# Side-chain chemistry of a nanobody interface with integration host factor subunit alpha

The site considered here on bacterial integration host factor subunit alpha poses a mixed chemical problem: a helical face bearing hydrophobic and acidic side chains adjoins a strand that carries a lysine. A binder must cover the nonpolar surface while accommodating the polar groups around it.

Target: MSKLRDTLTKAEIAHGIHRKVGISRTGSQEMVEAILAAMGSAMERGENVKITGFGTFQLRDKGARVGRNPKTGEEKPISPRRVLTFKACNRLKEQVAGAPGPKTFAEGADRRSRGRPGI

Starting nanobody: QVKLEESGGGSVQAGGSLRLSCAASGHIFLPLLWGWFRQVPGKEREGVARILASSGITWYADSVRDRFTISQDNAKNTVYLQMNSLKLEDTAIYYCTLILLRRGGDITLIEVWGQGTQVTVSS

Structure prediction before any mutation:
């Protein structure tokens, strides 16, 4: 368990393309950038971006509404805005979670009261 | 659908030149990477040349470097392979490929291959 907080960067994705596909490092970086720019342009036009086997970047238009200050309770209007969300497909969610479903209740409460994260 | 069609193949004597063309048709949103591959029957397919559609950066196999030139015309969705100083060992079926984003409701990354065009170099 030597690394739990590594972050995969755009540069590291491009390096993977360079090694696996065999195009230059610069070319791999430009390919990644071209794909992301095309996705960004589509979303700027109000279009969703769905990547099969991975997930969907969804745009949702939120209308005007009333928000409440959580410290004071004061209500204020909130302007309409466009919100971008990402919804992973089920296959990706299961790969990330590492478990197929809930466990049976065969074990005692001691595990719940002292249970380790990630199980 | 996206289709690739190669043309310009044929027979030429060693030391001669040929120019291959490959035109893409169909619903292309963004071309990403053009390639030329070749295959001698009974052998594995090998990469010959590639060009990034956005920047024009190229790659060549060592066996063809300085003899072959890949180029593109983005307005025509077409890639070219200029083959100079041809050798007997350049005899093969040449295939065009394209990795692209296709638009059809969803943006989908696909790889498309042509049917191939024969190049025969003779002494």
């Amino acid at each position: 368990m030597s690394k739990l907080r590594d972050t995969l960067t755009k540069a590291e994705i491009a390096h993977g393309i360079h090694r696996k596909v065999g195009i230059s490092r610069t070319g791999s970086q430009e390919m990644v950038e071209a794909i992301l720019a095309a996705m960004g342009s589509a979303m700027e036009r109000g279009e969703n971006v769905k990547i099969t086997g991975f997930g969907t970047f969804q745009l949702r238009d939120k209308g005007a509404r009333v928000g409440r200050n959580p410290k004071t309770g004061e209500e204020k209007p909130i302007s309409p805005r466009r919100v971008l969300t990402f919804k992973a497909c089920n296959r990706l969610k299961e790969q990330v979670a590492g478990a197929p479903g809930p466990k049976t209740f065969a074990e005692g409460a001691d595990r719940r009261s002292r249970g380790r994260p990630g199980i | 659908q996206v289709k690739l069609e190669e043309s310009g193949g044929g027979s030429v004597q060693a030391g001669g030149s040929l120019r291959l063309s490959c035109a893409a048709s169909g619903h292309i949103f963004l071309p990403l990477l053009w390639g030329w591959f070749r295959q001698v029957p009974g052998k594995e397919r090998e990469g010959v040349a590639r060009i990034l559609a956005s920047s024009g950066i190229t790659w060549y196999a060592d066996s063809v470097r300085d003899r072959f030139t890949i180029s593109q015309d983005n307005a025509k969705n077409t890639v070219y392979l200029q083959m100079n100083s041809l050798k007997l060992e350049d005899t093969a079926i040449y295939y065009c490929t394209l990795i692209l984003l296709r638009r059809g409701g969803d943006i989908t990354l696909i790889e498309v291959w042509g049917q191939g065009t024969q190049v025969t170099v003779s002494s």

All structures and binding effects below are computed, not measured. Residues are numbered sequentially along each chain, without an antibody numbering scheme. Mutations are always in the binder, and each mutant is made from and compared with the running best, initially the starting nanobody.

## 1. I57R+I107L

I57R+I107L is predicted to bind much more tightly. In CDR2, R57 keeps isoleucine's contact with target T26 and adds packing and a salt bridge with target E30, which binder L52 now also touches. In CDR3, I107 only grazed target A42, V49 and K50, whereas L107 forms backbone-to-backbone hydrogen bonds with target K50 and T52. Either mutation could contribute, and both enter the running best.

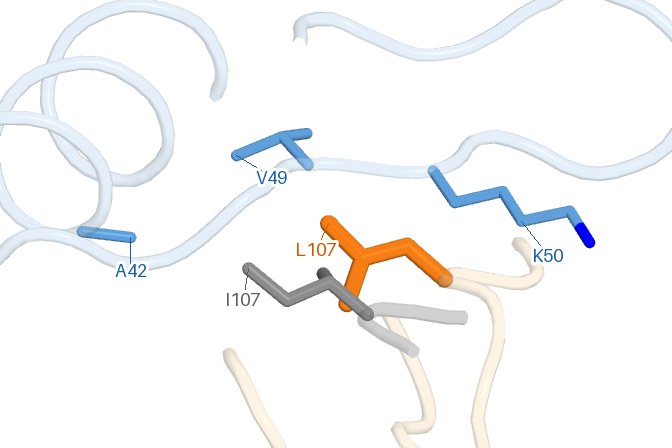
I107L beside target A42, V49 and K50, with the old side chain gray, the new one orange and target residues blue. The close-ups each come from a single predicted structure, whose polar contacts are dashed; some don't hold up in repeat predictions, and the text doesn't count them.

## 2. L33K+D106A

L33K+D106A is predicted to bind much more weakly, and no reliable complex emerges. L33 of CDR1 rested on target I23 and M31, a hydrophobic patch probably ill suited to lysine. Alanine also removes the carboxylate through which D106 of CDR3 paired with target K50 and hydrogen-bonded to target T52. The two effects cannot be separated.

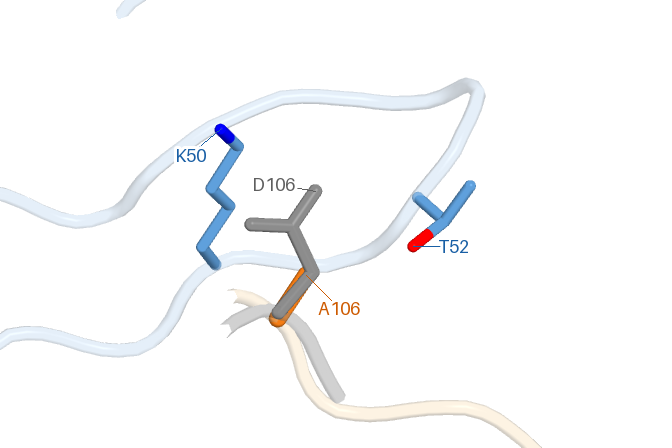
D106A near target K50 and T52.

## 3. L30R+L52Y

For L30R+L52Y, predicted binding is much weaker, with no dependable binding mode. L30 of CDR1 lay against target I35 and A38, and L52 of CDR2 against target G27, E30 and M31. Charge on the nonpolar surface, a bulky ring against the helix, or both may be responsible.

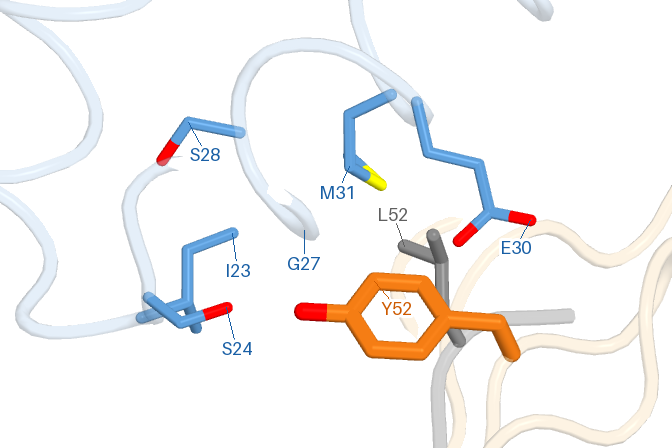
L52Y among target I23, S24, G27, S28, E30 and M31.

## 4. L107T

L107T alone is predicted to bind much more weakly. The backbone hydrogen bonds to target K50 and T52 give way to a glancing contact with K50, and binder T108 loses its hydrogen bond to target T52. A larger hydrophobic side chain may help seat this stretch of backbone against the target strand.

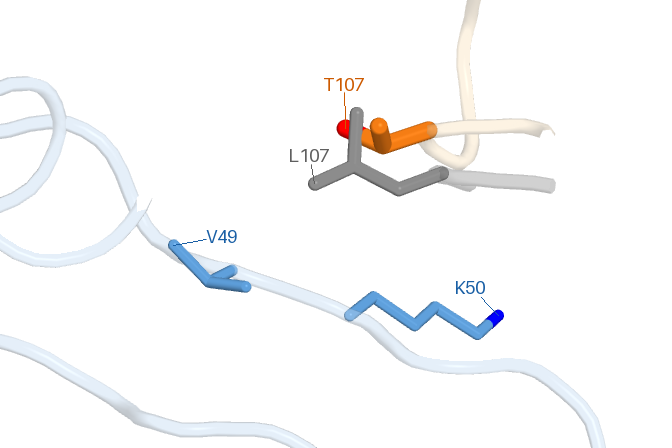
L107T beside target V49 and K50.

## 5. S55T

S55T is predicted to bind more tightly. Threonine keeps the hydroxyl of this CDR2 serine and its hydrogen bond to target E30, while adding packing against the same glutamate. The extra methyl group probably accounts for the gain, and T55 joins the running best.

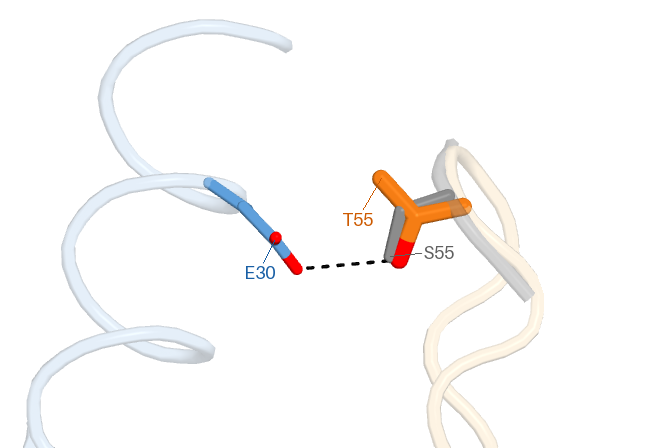
S55T next to target E30.

## 6. L32Y

With L32Y, the nanobody is predicted to bind much more weakly and cannot be placed with confidence. L32 of CDR1 nestled against target M31 and I35. Tyrosine's rigid ring and polar tip plausibly fit this hydrophobic spot poorly.

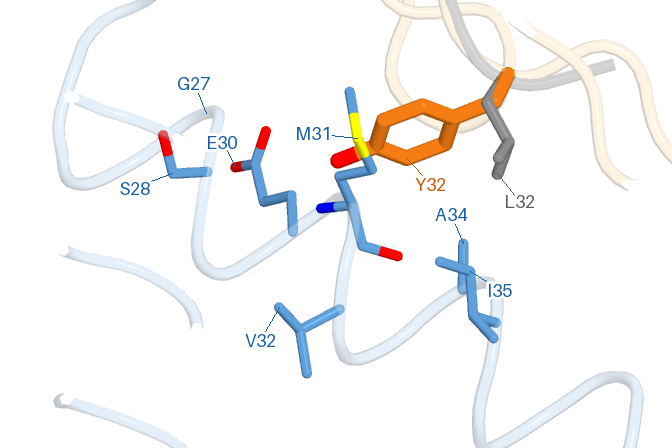
L32Y laid onto the earlier design's pose, near target G27, M31, A34 and I35.

## 7. D106G+L107I

D106G+L107I is predicted to bind more tightly. Glycine gives up aspartate's salt bridge with target K50 and hydrogen bond to target T52, and only brushes these residues. I107, the starting residue restored, keeps the backbone pairing with both and gains a further backbone hydrogen bond to target T52.

Thus neither the salt bridge nor leucine is essential here. Glycine's flexibility may let the loop settle against the strand, although neither mutation is isolated. Both are carried forward.

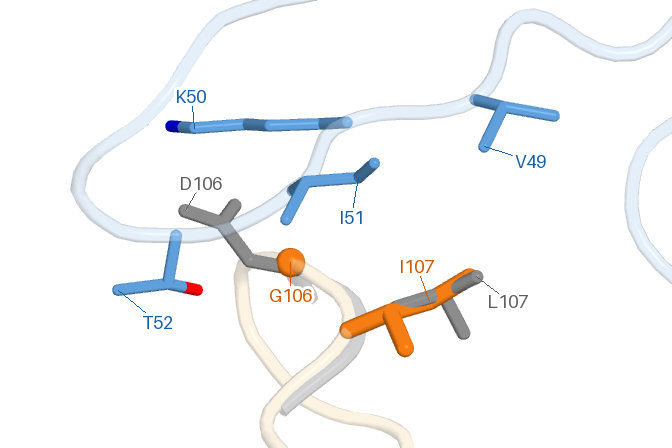
L107I and D106G along target V49, K50, I51 and T52.

## 8. R103G

R103G leaves predicted binding about the same and is not retained. This CDR3 arginine formed a salt bridge with target E47 in the starting design, but only skims it in the running best. Glycine makes no lasting contact, so little appears to be lost.

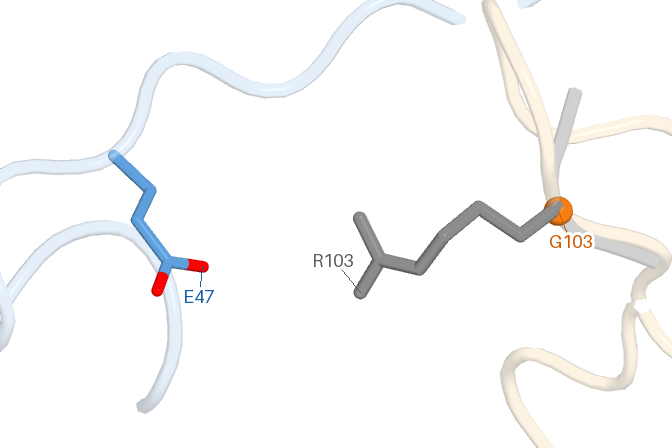
R103G near target E47.

## 9. L32V+G106K

L32V+G106K is predicted to bind much more weakly, without a credible complex. Valine may be too short to replace L32 against target M31 and I35. Lysine at binder position 106 would bring positive charge close to target K50 and sacrifice glycine's flexibility. Either could be the cause.

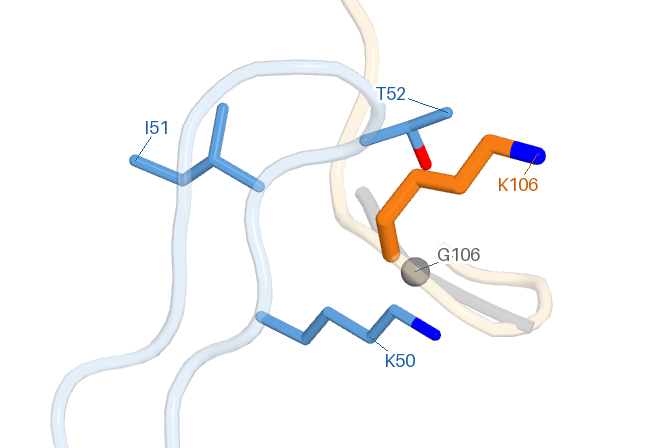
G106K laid onto the earlier design's pose, beside target K50, I51 and T52.

## 10. L33F+G105S

Much weaker binding is predicted for L33F+G105S. F33 fails to maintain leucine's contacts with target I23 and M31. In CDR2, R50 loses its hydrogen bond to the backbone of target V21, and W59 its packing on target I23. In CDR3, S105 grazes target K50 just as glycine did. The pattern suggests that the ring fits poorly, but serine cannot be excluded.

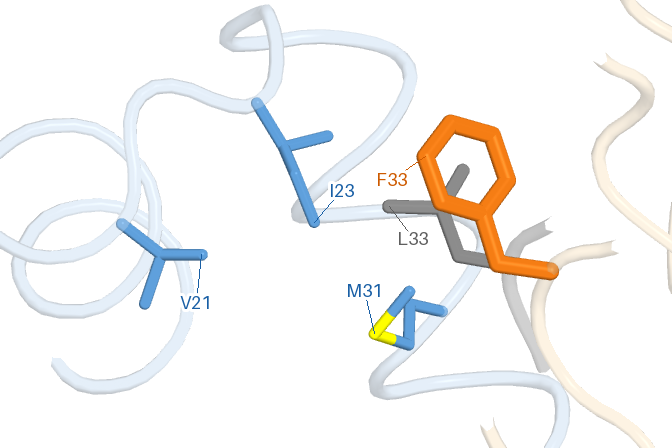
L33F near target V21, I23 and M31.

## 11. F29W

F29W is predicted to bind about as tightly as the running best and is not kept. The larger CDR1 ring preserves packing on target A38 and also reaches target M39. The contacts do not explain why this brings no clear gain.

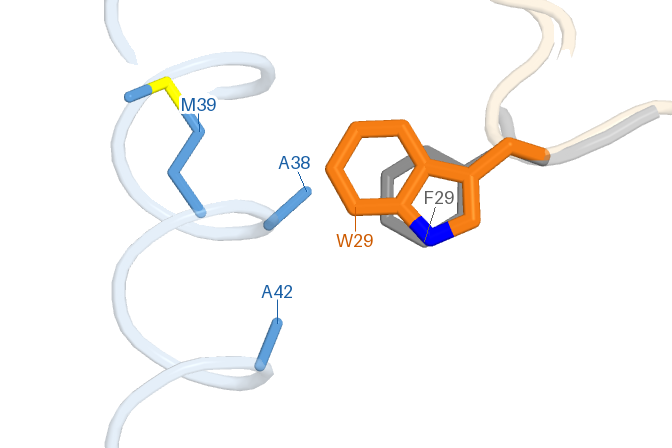
F29W near target A38, M39 and A42, with the old binder laid onto the new pose.

## 12. L52H+R57S

L52H+R57S is predicted to bind much more weakly. H52 rests on target G27 instead of E30 and M31, while S57 loses the packing on target T26 and the salt bridge with target E30. Binder R50 no longer bonds to target V21, and binder W59 loses packing on target I23 and S24. CDR2 appears broadly loosened, through either mutation or both.

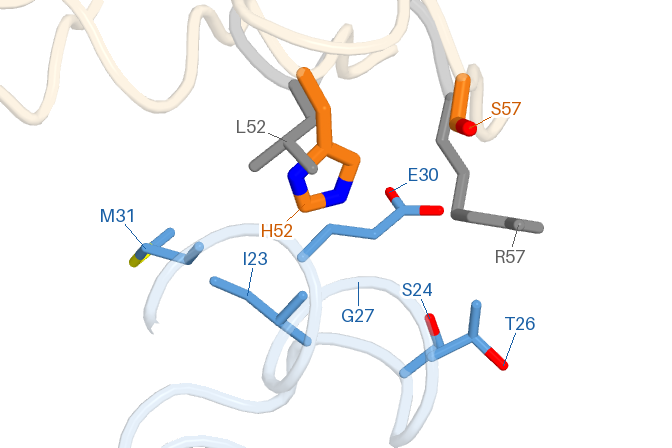
L52H and R57S facing target I23, S24, T26, G27, E30 and M31.

## 13. L32E+S54A

Predicted binding is much weaker for L32E+S54A, and its position on the target is uncertain. Glutamate puts a charge where leucine met target M31 and I35. Since S54 of CDR2 made only marginal contact with target E30 and A34, L32E is the likelier cause, though it is not tested alone.

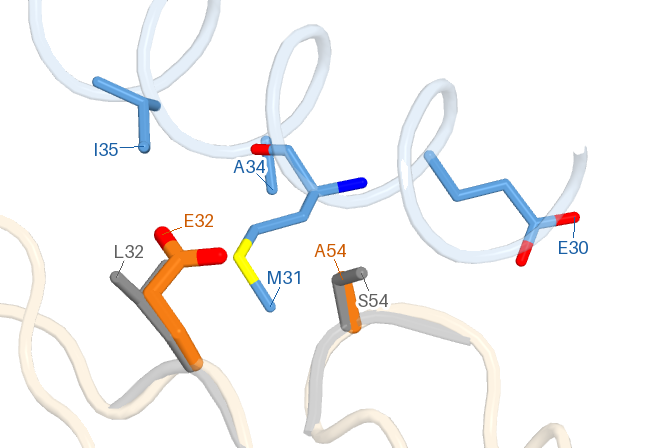
L32E and S54A laid onto the earlier design's pose, near target E30, M31, A34 and I35.

## 14. R102E

R102E makes no appreciable difference to predicted binding and is not adopted. Neither side chain at this CDR3 position holds a persistent target contact, which probably explains why charge reversal is tolerated.

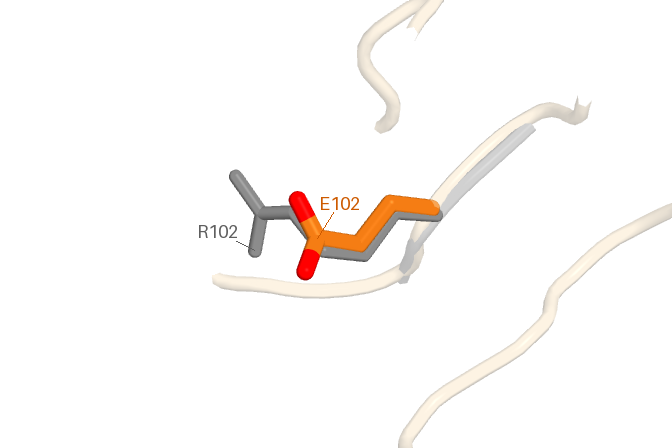
R102E, with no target residue close enough to be drawn.

## 15. L52S+G106Y

L52S+G106Y is predicted to bind much more weakly and yields no trustworthy pose. Serine lacks the hydrophobic bulk that L52 laid against target E30 and M31, while tyrosine may crowd the CDR3 loop near target K50 and T52. Their separate contributions are unknown.

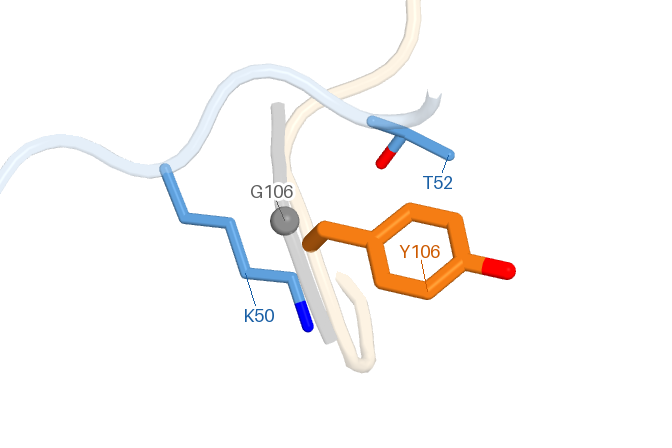
G106Y laid onto the earlier design's pose, beside target K50 and T52.

## 16. R57H

R57H is predicted to bind more weakly. Histidine, shorter and mostly uncharged, loses the packing on target T26 and the salt bridge with target E30, which it now only brushes. This single mutation suggests that arginine's reach and charge matter here.

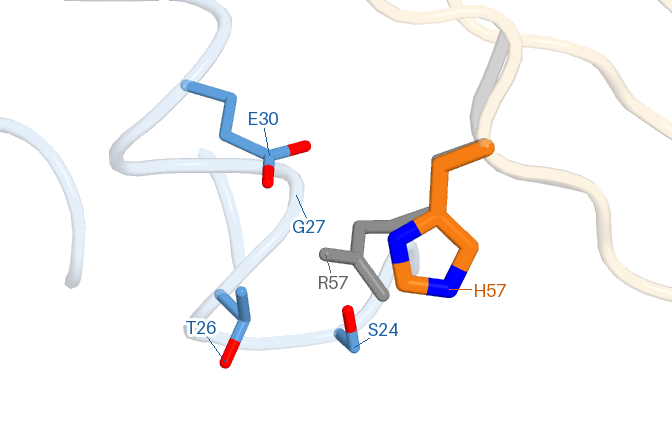
R57H near target S24, T26, G27 and E30.

## What the predictions favor

The overall best design is mutant 7, which differs from the start by S55T+I57R+D106G. It has a confidently modelled interface and is predicted to bind much more tightly than the starting nanobody.

Final nanobody: QVKLEESGGGSVQAGGSLRLSCAASGHIFLPLLWGWFRQVPGKEREGVARILASTGRTWYADSVRDRFTISQDNAKNTVYLQMNSLKLEDTAIYYCTLILLRRGGGITLIEVWGQGTQVTVSS

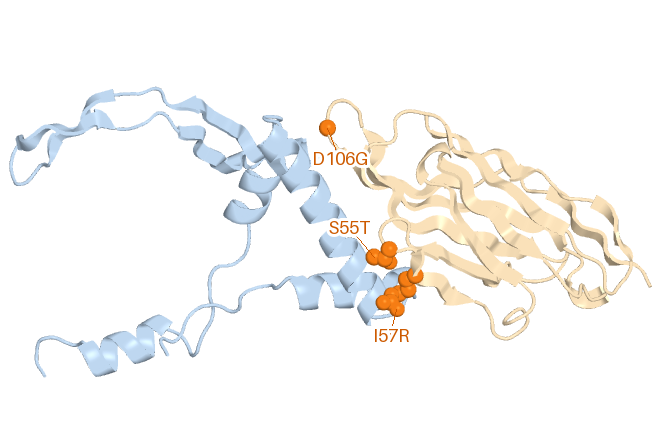
The final complex, with the target pale blue, the binder pale orange and side chains that differ from the start as orange spheres.

Against target I23, M31, I35 and A38, the predictions favor a hydrophobic surface: binder leucines at 30, 32, 33, 52 and 101, with either aromatic tested at 29. Target E30 is best met by binder T55, offering a hydroxyl and packing, and R57, offering a long cationic side chain. Binder R50 and W59 anchor the region around target V21 to G27, although neither was varied.

At target K50 and T52, the predictions favor backbone pairing, with isoleucine or leucine at binder 107, supported by G106 and a hydrogen bond from T108. Binder positions 102 and 103 appear permissive.

The clearest mutations to avoid are L32Y, L107T and R57H. Putting charge or rings in place of the interface leucines, or shortening them, also looks unfavorable, as do large residues at binder 106, but that evidence comes mostly from paired mutations.